Scientist: The target is an endonuclease/exonuclease/phosphatase family protein from Bacillaceae, and the binder is a nanobody. Both are numbered straight along the chain.
Target sequence: MLKILTWNINKGGSLQRINSIGQQINKHSADIVLLSEYWCGDKGVELQKQLSEYGYDYIVTSNGQPKQNHLLFASRYPFDVIPSSYQREKNKERWLEIKLIQQDLHILGIHIPTSQDNKTFG
Starting nanobody sequence: QVQLVESGGGSVQAGGSLRLSCAASGQTSSLLAMGWFRQAPGKEREGVAALNTYDGKTYYADSVKGRFTVSLDNAKNTVYLQMNSLKPEDTALYYCAAGRTLLPKRIPKAAFQYWGQGTQVTVSA

Structure prediction before any mutation:
């Protein structure tokens, strides 16, 4: 049975909050983690390092601009990233699909934009 | 947005050396990986050498270990590929690539979101 954790981390916040997020993910012991509102930067790097330390050796983020809400998959199992015919040029950071190789299972992450999110890009 | 510009390709005899450069510009502060792929005619693009920009850890394809060295000049946002002891089978179009994830044990294309236009390396017998 695969355990999937999904969490909107609201850009991550302080370093203390990043550490708390990492510890909660580790405590939950999910096989697959899908984070939304992941932001690139020093705190995002720290979270990826913690996920790797906790055994999530397979990490990918959505494509797009640095100052955007991204999706991040972290997995204990290897996966391929699946190019999507639905990926739009303007909102590609809000769509991320993986295929778990050994399980032959597709997982699609989507983050639906709000009017507030549209105003913060640029 | 990140732009990557390669230089340093050319023709060389077997046993020779070349140094490729790739200058990154734009929003480079979020990049976690930089490196090099290559594509020979009729073959799929393959990872050659890459590094994590955060801690400098490097990764190499088995076919180039001991001959190629990838390095980064953080001040110039420039990644280099030093290619020594070149062989005719190294002939390919070499692409610079950059991405936003830490590299695992290999150099997967999925980790890289930004790509250069490519620079040709030709190694004659």
């Amino acid at each position: 049975m695969l355990k999937i954790l999904t969490w909107n981390i609201n850009k991550g916040g302080s370093l203390q909050r990043i550490n708390s997020i990492g510890q909660q993910i580790n405590k939950h012991s999910a096989d697959i983690v899908l984070l939304s509102e992941y932001w690139c930067g020093d705190k995002g790097v720290e979270l990826q390092k913690q996920l790797s330390e906790y055994g999530y050796d397979y990490i990918v983020t959505s494509n797009g601009q640095p100052k955007q809400n991204h999706l991040l998959f972290a997995s204990r199992y290897p996966f391929d990233v699946i190019p999507s015919s639905y990926q739009r040029e303007k909102n590609k950071e809000r769509w991320l699909e993986i295929k778990l190789i050994q399980q032959d299972l597709h997982i699609l992450g989507i983050h639906i934009p709000t009017s507030q999110d549209n105003k913060t890009f640029g | 947005q990140v732009q990557l510009v390669e230089s340093g390709g050319g023709s060389v005899q077997a046993g020779g050396s070349l140094r490729l450069s790739c200058a990154a510009s734009g929003q480079t502060s979020s990049l976690l990986a930089m490196g090099w792929f290559r594509q020979a005619p009729g073959k799929e693009r393959e990872g050659v050498a890459a590094l994590n920009t955060y801690d400098g850890k490097t990764y190499y394809a088995d076919s180039v270990k001991g001959r190629f060295t990838v390095s980064l000049d953080n001040a110039k946002n420039t990644v280099y590929l030093q290619m020594n002891s070149l062989k005719p089978e190294d002939t390919a179009l070499y692409y610079c690539a950059a991405g936003r994830t830490l590299l695992p044990k290999r150099i997967p294309k999925a980790a890289f979101q930004y790509w250069g236009q490519g620079t040709q390396v030709t190694v004659s017998a």
Where does the nanobody sit?

Colleague: On a patch built from target helix residues such as Asp42, Val45, Gln48, Lys49 and Ser52, strand residues Asp57 to Thr61 with Phe79 and Val81, and a loop from Ser62 to Pro66. The nanobody's CDR3 covers most of it, with CDR1 near Val45 and Pro66 and CDR2 near Val45 and Lys49. Every structure and every binding outcome we discuss is calculated; none is measured.

Scientist: The first trial is p.Lys105Arg in CDR3. Lys105 has no steady contact with the target. Does the change matter?

Colleague: Predicted binding is unchanged, so the starting design stays the running best. Arg105 finds no steady contact either. Both side chains are long and positive, which probably explains the tie.

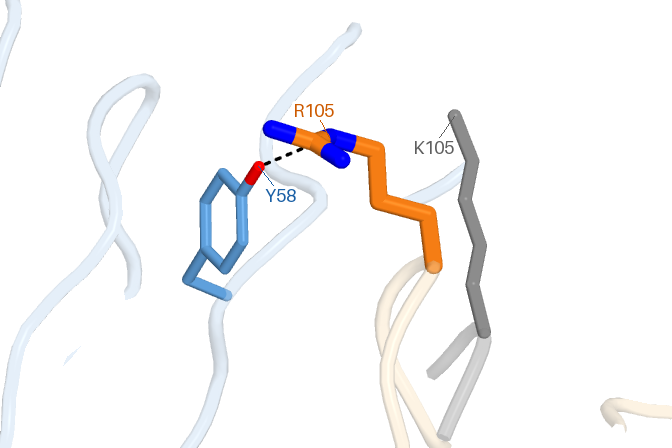
p.Lys105Arg with target Tyr58: old side chain gray, new one orange, target blue. The close-ups each come from a single predicted structure, whose polar contacts are dashed; the text counts only contacts that most of the models share.

Scientist: Next, two CDR1 changes together: p.Ser30Lys + p.Leu32Asp. Ser30 only grazes the target's Cys40 and Pro66, while Leu32 rests against Val45.

Colleague: The pair is predicted to bind more weakly and is dropped. The model no longer places the interface with confidence, so no new contacts can be read. Putting a charged Asp32 where a nonpolar side chain met Val45 may hurt, but the trial can't separate the two changes.

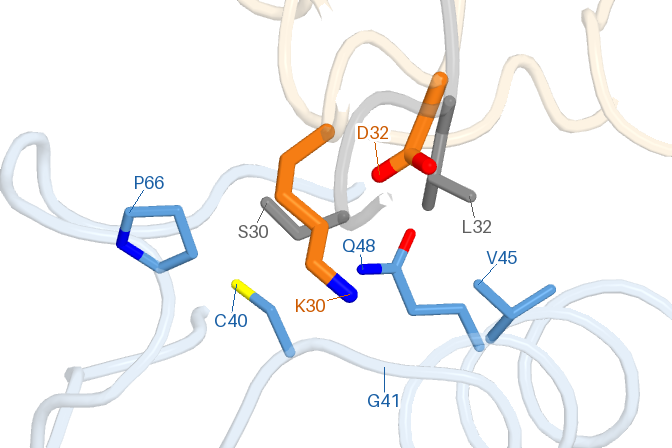
p.Ser30Lys + p.Leu32Asp near target Cys40, Gly41, Val45, Gln48 and Pro66.

Scientist: What about p.Tyr54Thr + p.Thr101Lys? Tyr54, in CDR2, lies against the target's Val45 and Lys49; Thr101, in CDR3, sits against Ile59 and Val60.

Colleague: A predicted loss, and the running best stands. Neither new residue has a trustworthy placement. Thr54 is much smaller than tyrosine, and Lys101 brings a charge beside nonpolar residues; either could contribute.

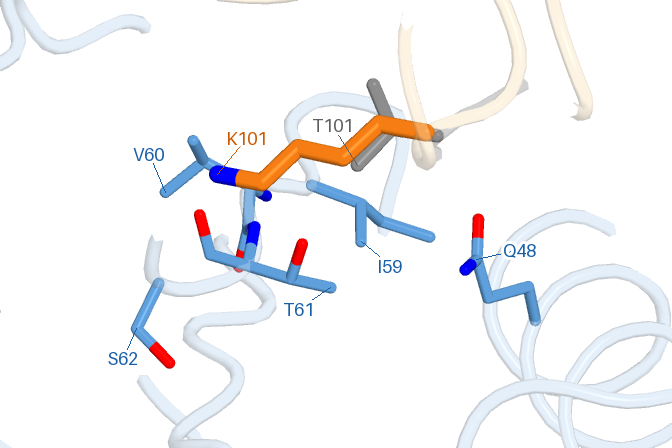
p.Thr101Lys laid onto the earlier design's pose, with target Gln48, Ile59, Val60, Thr61 and Ser62.

Scientist: Now p.Arg100Ile + p.Gln113Ile, both in CDR3. Arg100 hydrogen-bonds through its own backbone to Gln48, and through its side chain to the backbone of Gly64. Gln113 makes only slight contact with Thr61 and Asn63.

Colleague: The double change is computed to be unfavorable, so it goes no further. The predicted interface becomes too uncertain to list contacts. Isoleucine can't replace the side-chain hydrogen bond of Arg100, a likely cost, though Gln113 changes too.

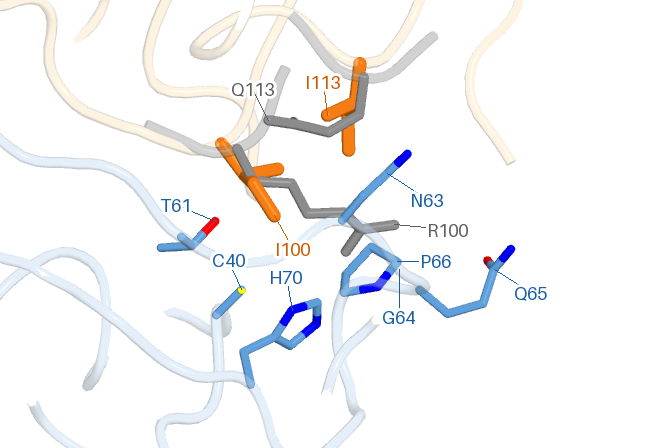
p.Arg100Ile + p.Gln113Ile near target Cys40, Thr61, Asn63, Gly64, Gln65, Pro66 and His70.

Scientist: Then p.Leu102Asn alone. Leu102 lies over the target's Gln48 and Lys49, and its backbone hydrogen-bonds to Gln48.

Colleague: Predicted binding is weaker, and Leu102 stays. Again the model gives no dependable contacts for the new residue. In this design, losing leucine's nonpolar surface may cost more than a polar side chain returns.

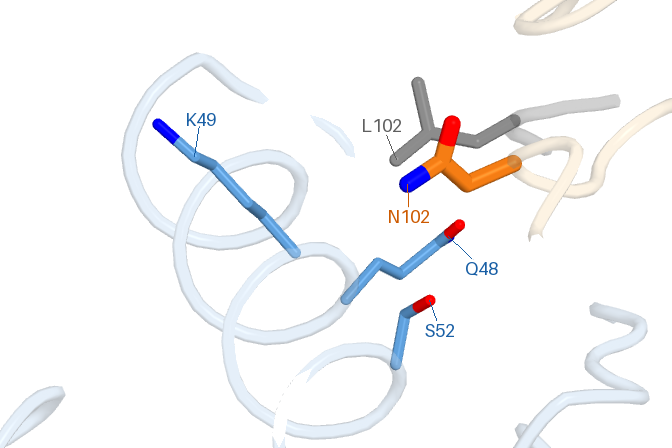
p.Leu102Asn with target Gln48, Lys49 and Ser52.

Scientist: Back to CDR2 with p.Tyr54Arg. Tyr54 still rests on the target's Val45 and Lys49.

Colleague: Here predicted binding is stronger, and Arg54 is carried forward. It gives up those contacts for a salt bridge with the target's Asp42. Elsewhere, Gln27 gains a hydrogen bond to Gln65, Ser30 settles against Pro66, and the Thr101 side chain hydrogen-bonds to the backbone of Ile59. Pairing a positive side chain with a negative one is the likely reason.

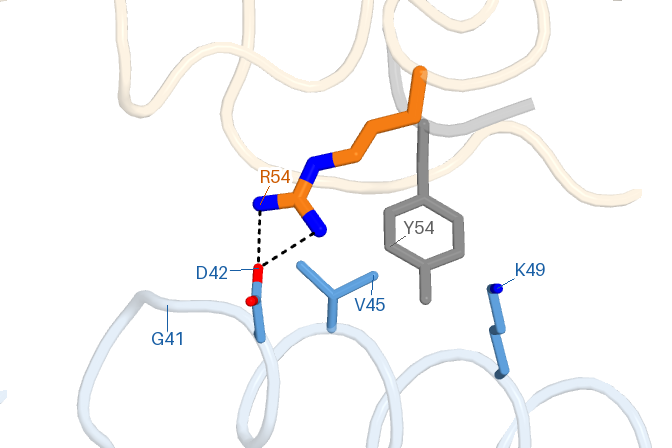
p.Tyr54Arg with target Gly41, Asp42, Val45 and Lys49.

Scientist: With Arg54 in place, what does p.Leu102Ser do? Leu102 now touches Lys49 and keeps its backbone hydrogen bond to Gln48.

Colleague: It brings a large predicted loss and is rejected. No contacts can be assigned reliably to Ser102. Serine is far smaller than leucine, so it probably leaves part of this surface uncovered.

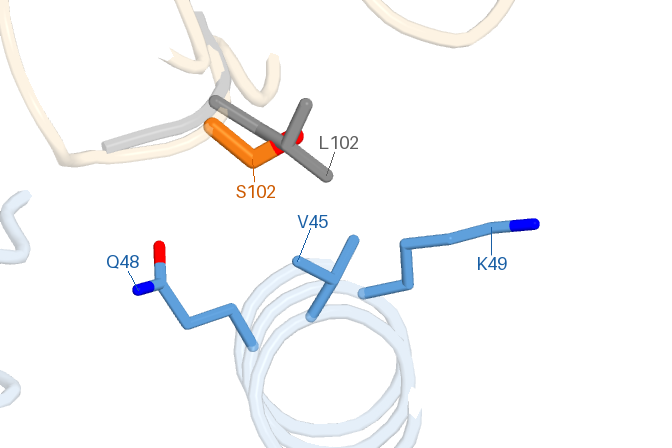
p.Leu102Ser with target Val45, Gln48 and Lys49.

Scientist: Next is p.Ser30Ala + p.Arg106Tyr. Ser30 sits on the target's Pro66, and Arg106 both hydrogen-bonds to Tyr58 and lies against it.

Colleague: Together they are predicted to bind more weakly, so both original residues remain. The model can't settle on an interface. Tyrosine lacks arginine's positive charge, which may matter with Asp57 next to Tyr58, but the share due to Ser30 is unknown.

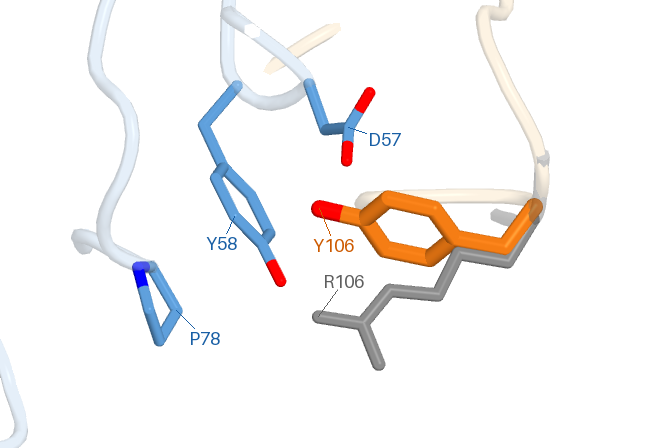
p.Arg106Tyr with target Asp57, Tyr58 and Pro78.

Scientist: And p.Thr101Leu? Thr101 touches the target's Ile59 and its side chain hydrogen-bonds to that residue's backbone.

Colleague: Predicted binding is sharply reduced, and Thr101 stays. The new pose is too uncertain to read. Leucine has no hydroxyl, so it can't keep the hydrogen bond, the most likely problem.

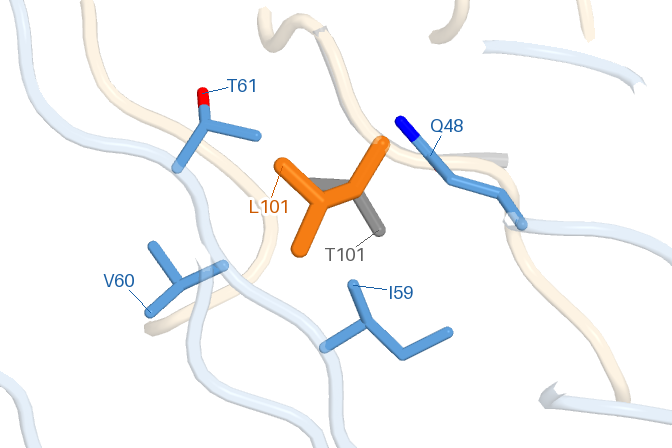
p.Thr101Leu laid onto the earlier design's pose, with target Gln48, Ile59, Val60 and Thr61.

Scientist: Would a branched side chain manage better there? The trial is p.Leu32Gly + p.Thr101Ile, with Leu32 against Val45 and Thr101 bonded to Ile59 as before.

Colleague: This pair is computed to be highly unfavorable and isn't kept. Neither residue gets a confident position. Isoleucine also lacks the hydroxyl, and glycine has no side chain to cover Val45; the two effects can't be divided.

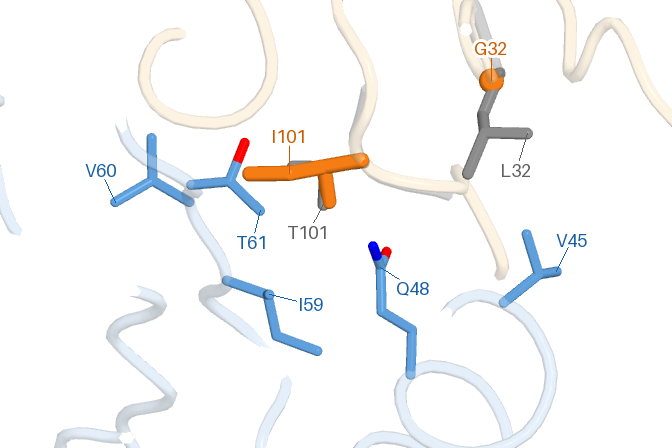
p.Leu32Gly + p.Thr101Ile laid onto the earlier design's pose, with target Val45, Gln48, Ile59, Val60 and Thr61.

Scientist: Now a small change in CDR3, p.Ala110Ser. Ala110 sits against the target's Phe79.

Colleague: Predicted binding is improved, so Ser110 joins Arg54 in the running best. Ser110 still sits against Phe79, with no new contact listed. The contacts don't explain the gain.

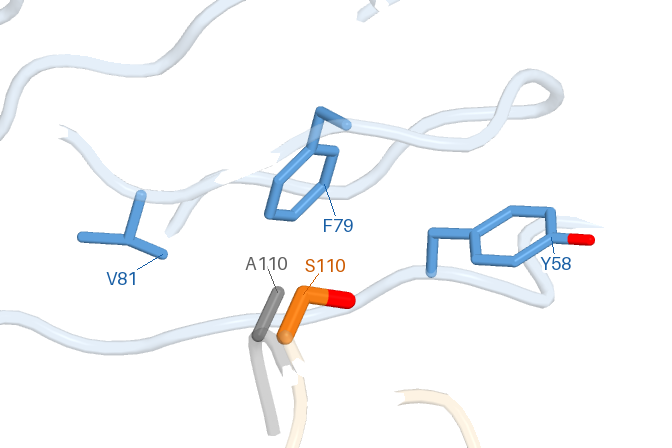
p.Ala110Ser with target Tyr58, Phe79 and Val81.

Scientist: Next, p.Thr101Ser + p.Leu102Asn. Thr101 keeps its contact and hydrogen bond with Ile59. Leu102 covers Val45, Gln48 and Lys49, and its backbone bonds to Gln48.

Colleague: A predicted gain, and both changes are adopted. Ser101 keeps both links to Ile59. Asn102 keeps the backbone bond and its contact with Gln48, and adds a hydrogen bond to Ser52. Arg54 now also touches Val45, and Pro104 touches Ser52. Asn102 alone did poorly in the starting design; here the polar link to Ser52 may offset the lost nonpolar contact, but the pair and the altered background can't be untangled.

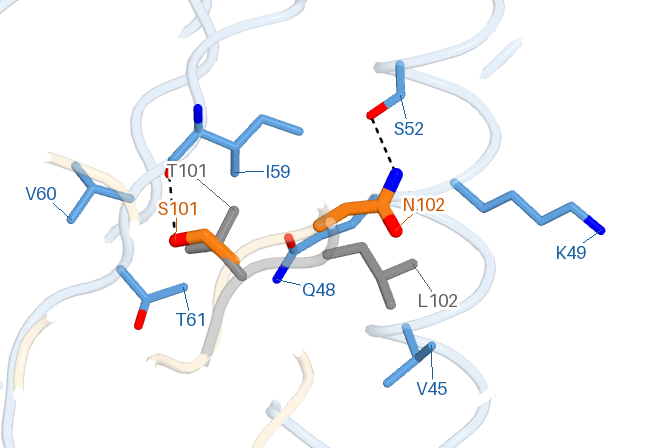
p.Thr101Ser + p.Leu102Asn with target Val45, Gln48, Lys49, Ser52, Ile59, Val60 and Thr61.

Scientist: In CDR1, p.Gln27Asp. Gln27 hydrogen-bonds to the target's Gln65 and rests on Pro66.

Colleague: The prediction barely distinguishes the two, so Gln27 stays. Asp27 keeps the Pro66 contact but loses the bond to Gln65. That bond probably contributes little.

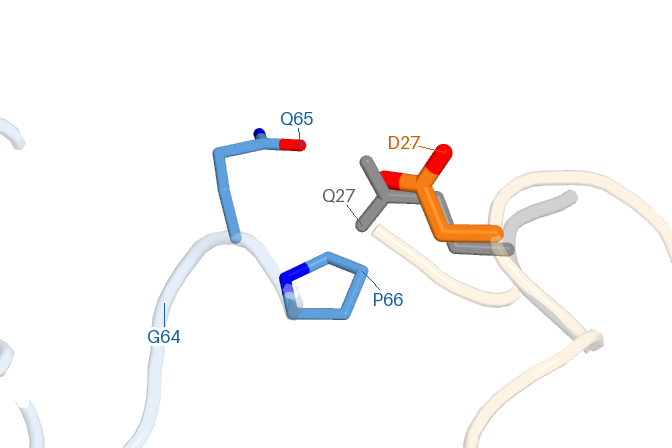
p.Gln27Asp with target Gly64, Gln65 and Pro66.

Scientist: Then p.Leu32Met + p.Asn102Tyr. Leu32 covers Val45; Asn102 bonds to Gln48 through its backbone, touches Gln48 and hydrogen-bonds to Ser52.

Colleague: The pair is predicted to bind much more weakly, and neither change is retained. Met32 touches Val45 and Gln48. Tyr102 keeps the backbone bond and lies against Gln48 and Lys49, but the Ser52 bond is gone. That loss may contribute, though it hardly accounts for so large a drop.

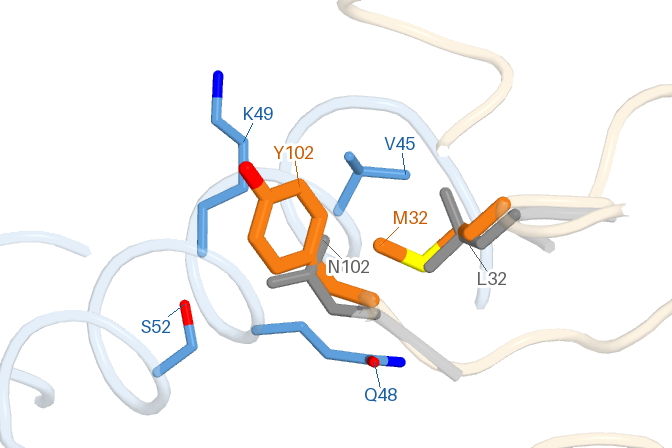
p.Leu32Met + p.Asn102Tyr with target Val45, Gln48, Lys49 and Ser52.

Scientist: Position 102 again, in p.Asn102Lys + p.Ser110Gly. Asn102 has the same contacts, and Ser110 sits against Phe79.

Colleague: Another large predicted loss; the running best is untouched. The modelled interface is no longer dependable. Lys102 would place a positive charge near the target's Lys49, a plausible penalty, but Gly110 may share the blame.

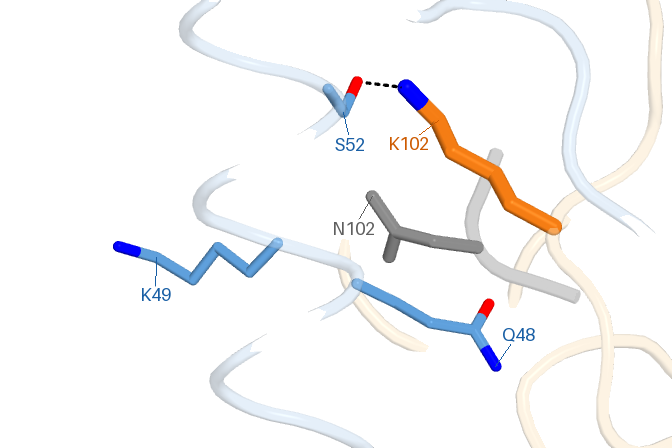
p.Asn102Lys with target Gln48, Lys49 and Ser52.

Scientist: What of p.Tyr114Trp, at the end of CDR3? Tyr114 makes only marginal contact with Asn63.

Colleague: It is computed to be favorable, and Trp114 is carried forward. Its own contact stays marginal, but the neighboring Gln113 side chain gains hydrogen bonds to both the backbone and side chain of Thr61. The benefit therefore looks indirect.

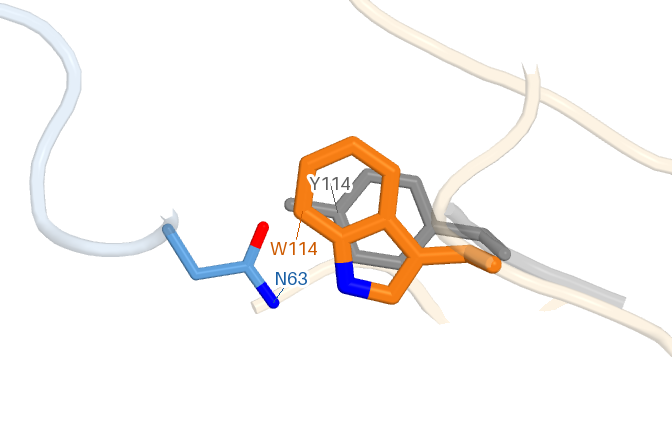
p.Tyr114Trp with target Asn63.

Scientist: Can p.Arg100Thr work? Arg100 still bonds to Gln48 through its backbone and to the backbone of Gly64 through its side chain.

Colleague: Predicted binding is reduced, so Arg100 stays. Thr100 keeps the Gln48 bond and gains one to Thr61, while Asn102 touches Lys49, but the Gly64 bond disappears. Threonine is shorter and uncharged, and the new bond apparently doesn't compensate.

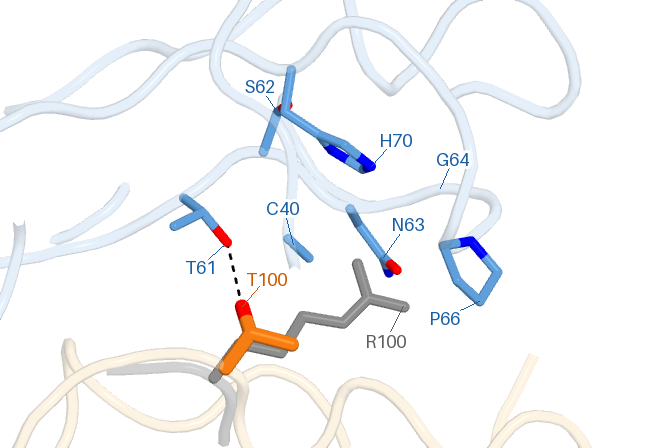
p.Arg100Thr with target Cys40, Thr61, Ser62, Asn63, Gly64, Pro66 and His70.

Scientist: And p.Lys105Arg in this newer design? Lys105 now touches the target's Asp57 and forms a salt bridge with it.

Colleague: Predicted binding is again essentially level, and Lys105 stays. Arg105 keeps the salt bridge. Either positive side chain seems to satisfy Asp57.

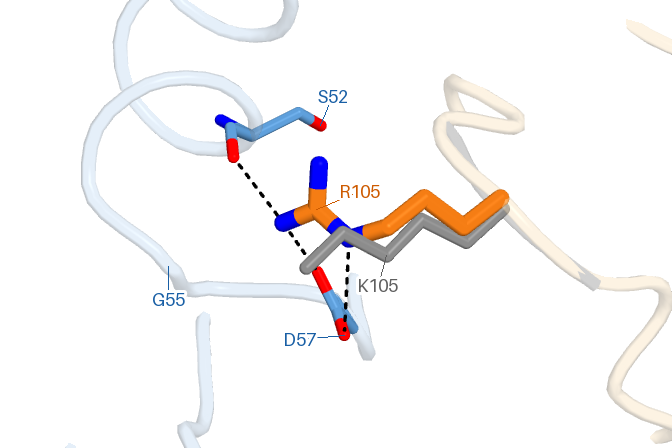
p.Lys105Arg with target Ser52, Gly55 and Asp57.

Scientist: So which design is the overall best?

Colleague: The one carrying p.Tyr54Arg + p.Thr101Ser + p.Leu102Asn + p.Ala110Ser + p.Tyr114Trp. Its predicted binding is far stronger than the starting design's, and its modelled interface is confident.
Final nanobody sequence: QVQLVESGGGSVQAGGSLRLSCAASGQTSSLLAMGWFRQAPGKEREGVAALNTRDGKTYYADSVKGRFTVSLDNAKNTVYLQMNSLKPEDTALYYCAAGRSNLPKRIPKSAFQWWGQGTQVTVSA

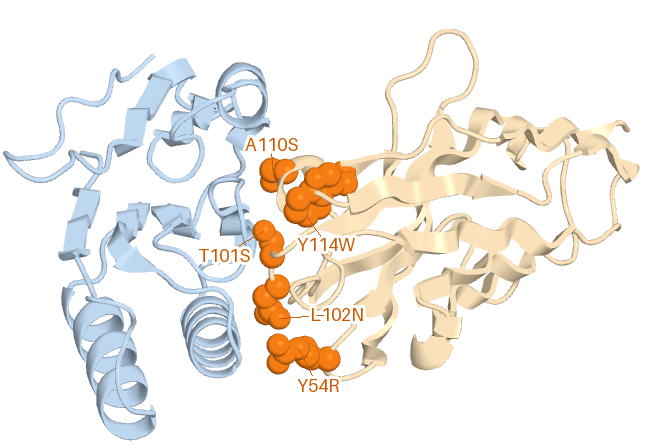
The whole final complex, target pale blue and binder pale orange, with side chains that differ from the start as orange spheres.

Scientist: What does this target want from a binder?

Colleague: The predictions favor positive side chains facing its acidic residues: Arg54 toward Asp42, and Lys105 or Arg105 toward Asp57. Arg106 also pairs with Asp57 and touches Tyr58, though its only replacement came with another change.

Position 101 favors a small side chain with a hydroxyl, bonded to the backbone of Ile59; avoid leucine, and probably lysine and isoleucine, which were tried only in pairs. Position 100 favors arginine, reaching Gly64. Position 102 depends on its surroundings: asparagine helps alongside Ser101 in the later design, yet fails alone in the starting one. Serine there is poor, and tyrosine and lysine look poor in combination.

Leu32 suits nonpolar Val45, but all its replacements were paired, so that lesson is tentative. Ser110 and Trp114 are favored without a clear contact reason, and Gln113 is worth keeping for Thr61. Position 27 looks tolerant. All of this is what the predictions favor; whether any of these designs really binds is unknown.